Student: What surface does this minibinder cover on the cell filamentation protein Fic?

The target sequence is: MASHINTDIIFYSSPNGNIRVEVLYENETFWLTQKRMAELFGVEVNTINYHLKEIFKSGELQEDRTIRKIRTTAEDGKKYLTSFYNLDAIIAVGYRVNSFQATQFRIWATAVLREFGIKGSK

The starting binder is: SELEKEVIEKIEEMEELIDEYQEKMKKAYKKWLKEKKKAKNPRKVSMEFFIKMLKSAQEFGAEFNKLAKKLKKLLKELKEERAKEAQ

Tutor: It covers a mostly helical face, rich in hydrophobic side chains with polar and charged ones among them. The 87-residue binder lays two helices across it. The structures are computed rather than measured, and so is every effect on binding, which reflects how a model rates the predicted interface.

Student: With the starting binder as our template, what do its mutations Y29A and S46D do?

Tutor: They are predicted to destabilize the complex greatly. Binder Y29 hydrogen-bonds to target E60 and rests against I91, A92 and Y95, while binder S46 hydrogen-bonds to target D88. The mutant cannot be placed reliably. Losing the ring and putting an acid beside D88 could both contribute.

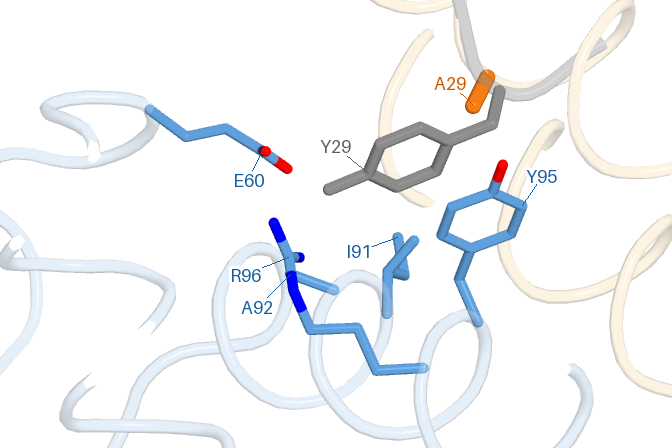
Y29A overlaid on the template pose near target E60, I91 and Y95, with the old side chain gray, the new one orange and target residues blue. These views use one predicted model apiece and draw its polar contacts as dashes; only those that persist from model to model count as bonds in the text.

Student: What about I11E alone?

Tutor: It scores far below the template. Binder I11 sits against target L113, and with glutamate no dependable binding mode emerges. This hydrophobic spot probably tolerates a charge poorly.

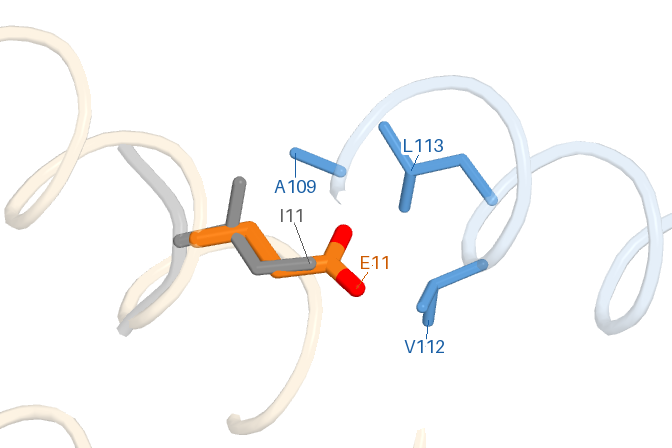
I11E overlaid on the template pose near target A109, V112 and L113.

Student: And K26I, Y29L and L71Y together?

Tutor: The calculation strongly disfavors them. In the template, K26 grazes target Y95, L71 meets target W108, and Y29 supplies a hydrogen bond that leucine cannot make. The mutant's placement is uncertain, so its contacts cannot single out a cause.

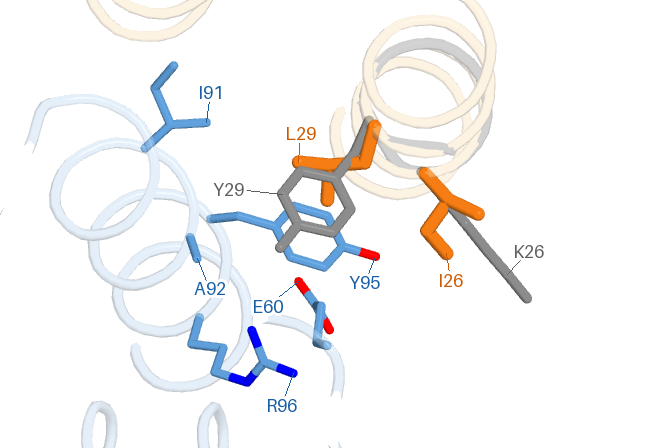
Y29L and K26I overlaid on the template pose near target E60, I91 and Y95.

Student: How does Y29W with L75I fare?

Tutor: It is inferior by the score. Tryptophan keeps the packing with target I91, A92 and Y95 but loses the bond to E60. Binder I75 adds target F116 to W108 and V112, while binder S46 loses its bond to target D88. The missing polar contacts may outweigh the extra packing.

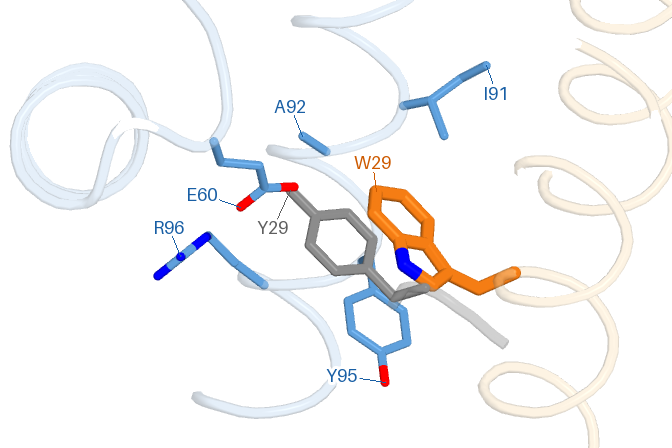
Y29W beside target E60, I91, A92 and Y95.

Student: What happens with K26E?

Tutor: It is predicted to improve binding and becomes the template. Both side chains only brush target Y95 from the first helix, so the contacts do not explain the gain.

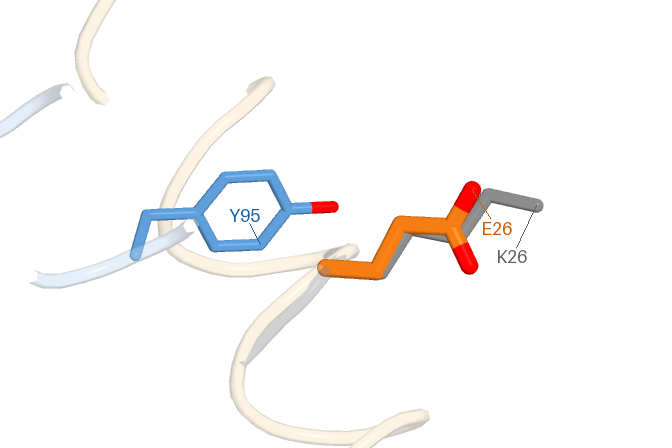
K26E near target Y95, with the old binder overlaid on the new pose.

Student: What of I8R with F64Y?

Tutor: The mutant scores about level with the template, which stays. Arginine retains contact with target I118 and adds a hydrogen bond to the K119 backbone, to no net benefit. Either ring at binder position 64 lies against target F105.

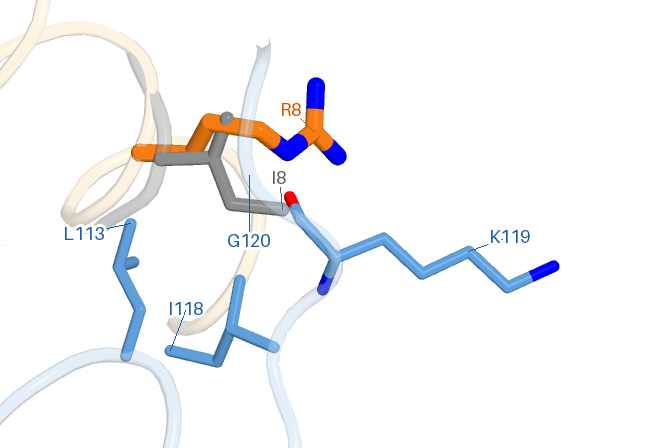
I8R beside target I118, K119 and G120.

Student: And I18L with A57R?

Tutor: This pair is favored by the calculation and carried forward. Binder L18 keeps target A102 and F105 and also reaches R106. On the second helix, A57 has no lasting partner, whereas arginine lies against target F41 and hydrogen-bonds to its backbone, to N98 and to Q101. That reach plausibly helps, though neither mutation appears alone.

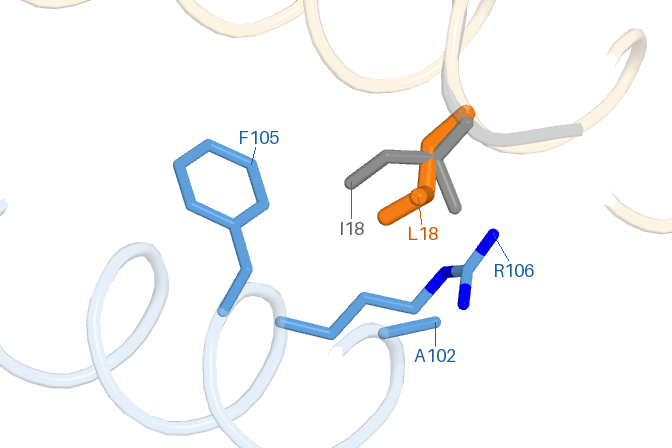
I18L beside target A102, F105 and R106.

Student: What do Q22E and R82Q change?

Tutor: Predicted binding is much the same, so neither is kept. At binder position 22, a hydrogen bond to target R106 becomes a salt bridge. Binder Q82 still bonds to the backbone of target F116 but gives up arginine's packing there.

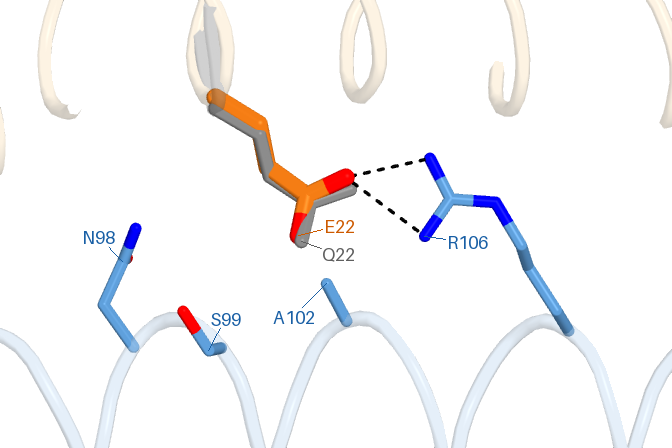
Q22E near target A102 and R106, with the old binder overlaid on the new pose.

Student: How about F50L and R57G?

Tutor: They are predicted to impair binding. Binder F50 nestles among target F30, L40, L87, I90 and I91, and the smaller leucine reaches only the last two. Glycine forfeits all of arginine's contacts. Either loss could account for the drop.

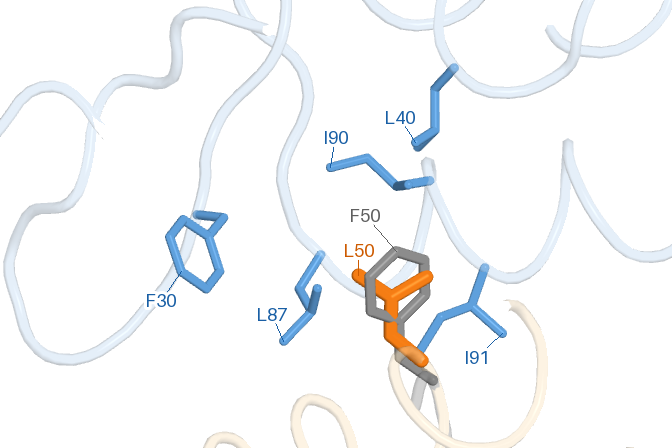
F50L among target F30, L40, L87, I90 and I91.

Student: And M25Q by itself?

Tutor: The calculation is indifferent, and M25 stays. This first-helix position trades contact with target Y95 for contact with N98, apparently an even exchange.

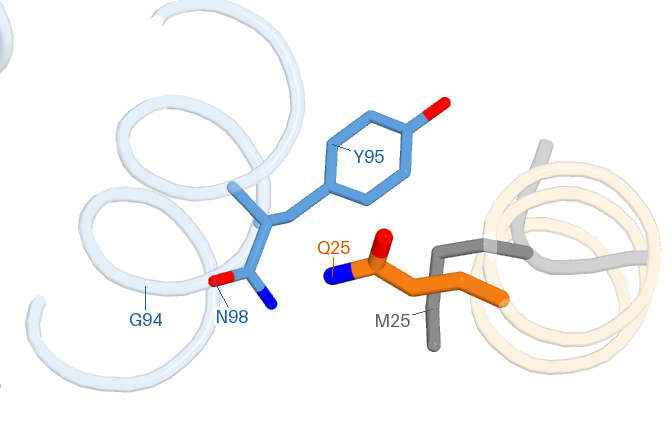
M25Q beside target G94, Y95 and N98.

Student: What comes of F49Q with R57S?

Tutor: That mutant scores below the template. Glutamine still touches target I91, as phenylalanine does, but serine finds no regular partner. Losing arginine's bonds to target F41, N98 and Q101 is a plausible cause, although a polar group against I91 may cost something too.

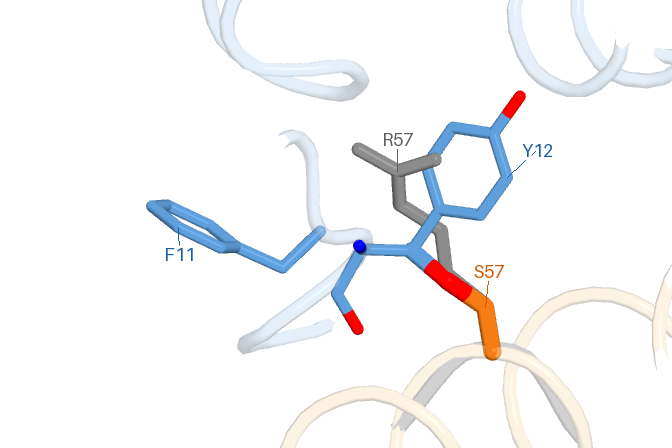
R57S with target F11 and Y12, the old binder overlaid on the new pose.

Student: Suppose Y29W comes with F64V?

Tutor: The result is far inferior by the score. Tryptophan touches target E60 without tyrosine's hydrogen bond, and valine no longer reaches target F105. Bonds from binder Q22 to target R106 and binder N41 to target E28 also vanish, so the damage may be spread out.

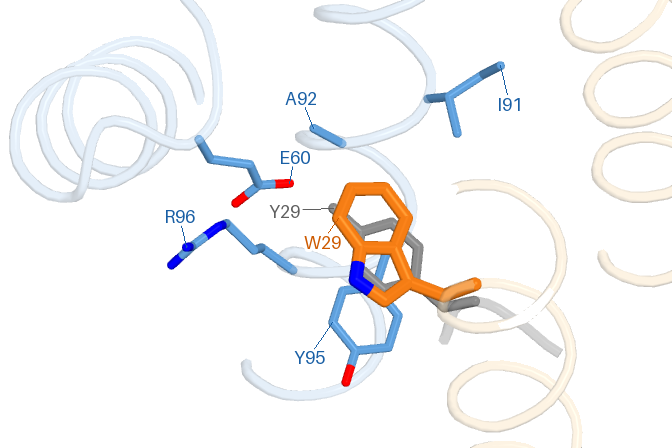
Y29W near target E60, I91, A92 and Y95.

Student: What about R43F and F49M?

Tutor: They are predicted to leave stability about unchanged, and the template stands. Phenylalanine swaps arginine's bond to the target N27 backbone for packing across E28, T29, F30 and L87. Methionine preserves the contact with target I91, suggesting that binder position 49 can do without a ring.

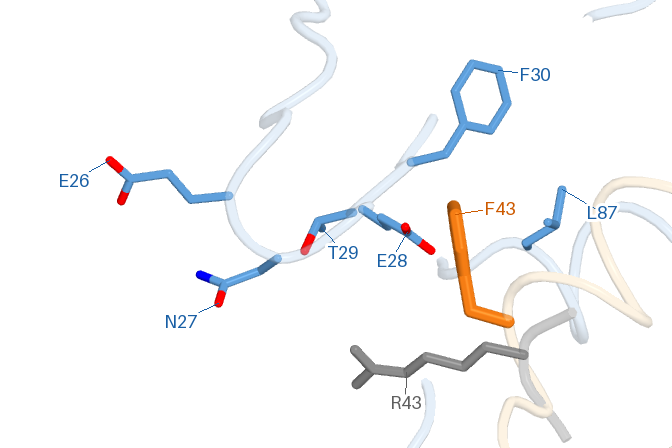
R43F beside target N27, E28, T29, F30 and L87.

Student: And the combination of K36R, S46L and F50D?

Tutor: It is heavily disfavored by the calculation, and the binder shifts position. Binder R36 keeps lysine's salt bridge to target D88, but L46 cannot make serine's hydrogen bond to it. Aspartate retains only target F30 from phenylalanine's five neighbors. A charge probably suits that hydrophobic cluster badly, though it is not isolated here.

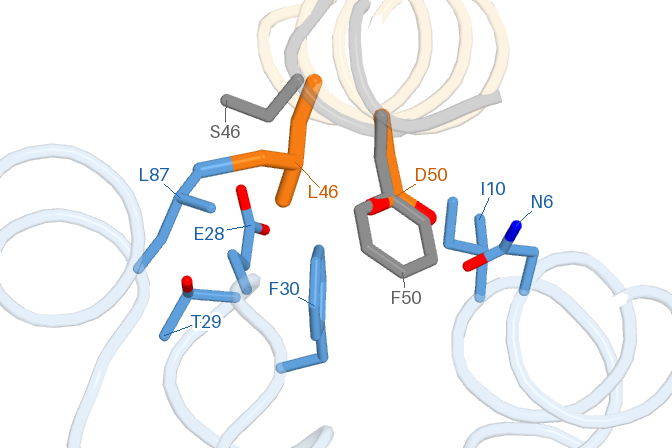
F50D and S46L near target T29, F30 and L87, with the old binder overlaid on the new pose.

Student: How do I8K, R43N and L54M compare?

Tutor: Together they are predicted to stabilize the complex, and all enter the template. Lysine keeps target I118, adds G120 and bonds to the K119 backbone. Asparagine preserves the bond to the target N27 backbone, and methionine extends leucine's contact with target L40 to F41. Since I8R makes the same K119 bond in a level-scoring mutant, that bond alone may not explain the gain.

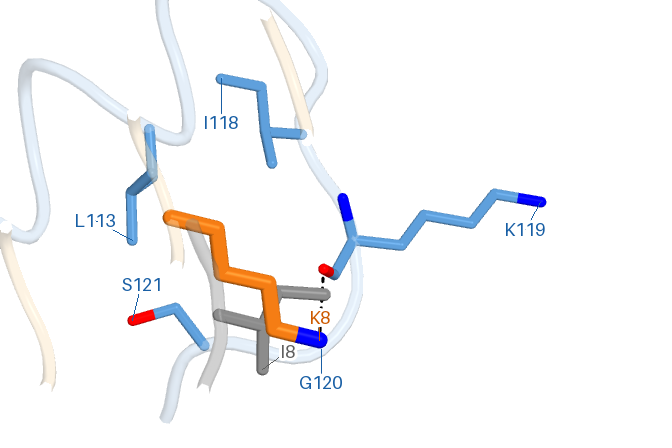
I8K beside target I118, K119 and G120.

Student: What is the effect of E26D with F60L?

Tutor: The score hardly moves, so the template is retained. Aspartate gains a hydrogen bond to target Y95, and leucine skims target N98 where phenylalanine has no regular partner. Binder L18 and Q22 lose touch with target R106, perhaps cancelling those additions.

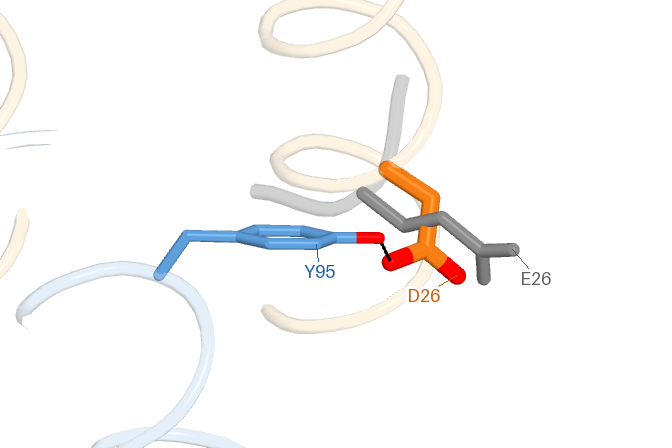
E26D beside target Y95.

Student: And M14I, W32I and R57E?

Tutor: They are predicted to impair binding severely. Binder position 14 still meets target F105, but I32 loses tryptophan's packing with target D88 and I91. Glutamate only grazes target F41 and cannot donate arginine's hydrogen bonds. Both losses may matter.

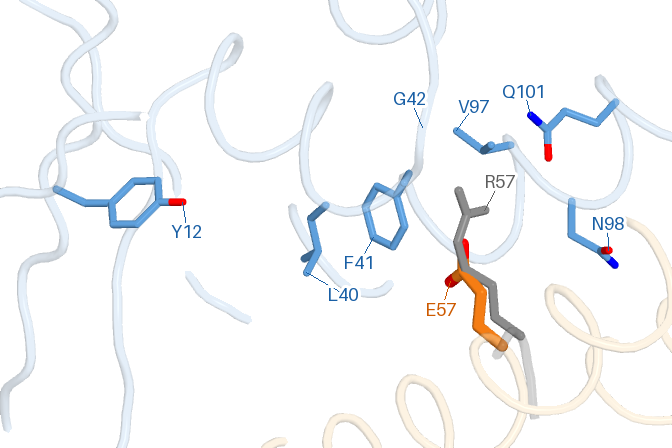
R57E near target F41, N98 and Q101.

Student: What does R57Y with N65R give?

Tutor: A mutant that scores below the template. Tyrosine keeps the bond to the target F41 backbone but loses the packing there and the bond to N98, which may explain the decline. Binder position 65 also loses a faint contact with target S3.

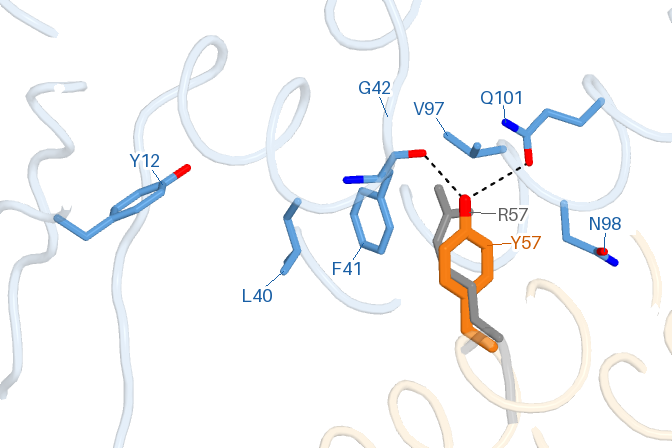
R57Y near target F41, N98 and Q101.

Student: And M54Y, R57M and F60S?

Tutor: They roughly tie with the template and are not adopted. Tyrosine keeps target L40 and F41 and adds a bond to the L40 backbone. Binder M57 lacks arginine's hydrogen bonds but lies against target F41 and G94, while binder position 60 stays unengaged. The new contacts may compensate for losing arginine.

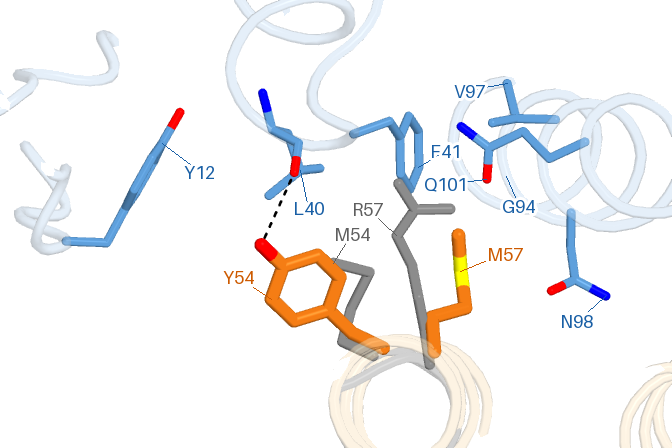
R57M and M54Y beside target L40, F41, G94 and N98.

Student: Which design is best overall?

Tutor: The template carrying I8K, I18L, K26E, R43N, L54M and A57R. It scores far above the start, and its interface is predicted with confidence.

Its sequence is: SELEKEVKEKIEEMEELLDEYQEKMEKAYKKWLKEKKKAKNPNKVSMEFFIKMMKSRQEFGAEFNKLAKKLKKLLKELKEERAKEAQ

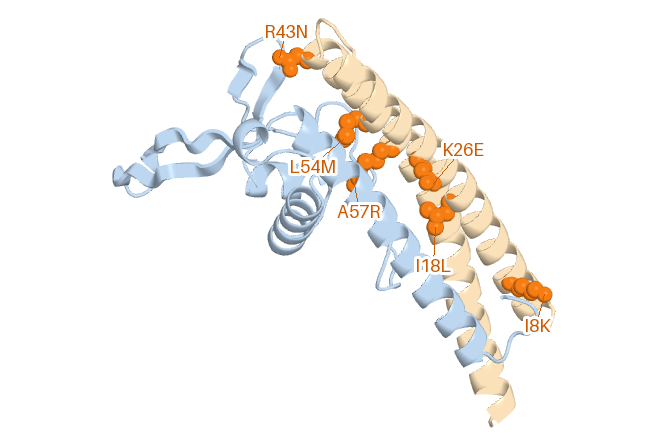
The final complex, with the target pale blue, the binder pale orange and side chains that differ from the start as orange spheres.

Student: So what does this target want from a binder?

Tutor: The predictions favor hydrophobic packing along both binder helices: I11 against target L113, L18 and an aromatic residue 64 against target F105, W32 against target I91, F50 in the cluster around target L87 and I90, and M54 over target L40 and F41. They also favor binder Y29, whose ring packs while its hydroxyl bonds to target E60, and an acid at binder position 26. Binder position 57 does best with a long side chain lying against target F41, either arginine or, alongside M54Y and F60S, methionine.

They disfavor an acid at binder position 11, and mutants that put acids at 50 or 57, cut 57 down to glycine or serine, replace Y29, or shrink the rings at 32, 50 or 64. Most of these preferences are inferred from combined mutations, and extra contacts alone do not ensure better predicted binding.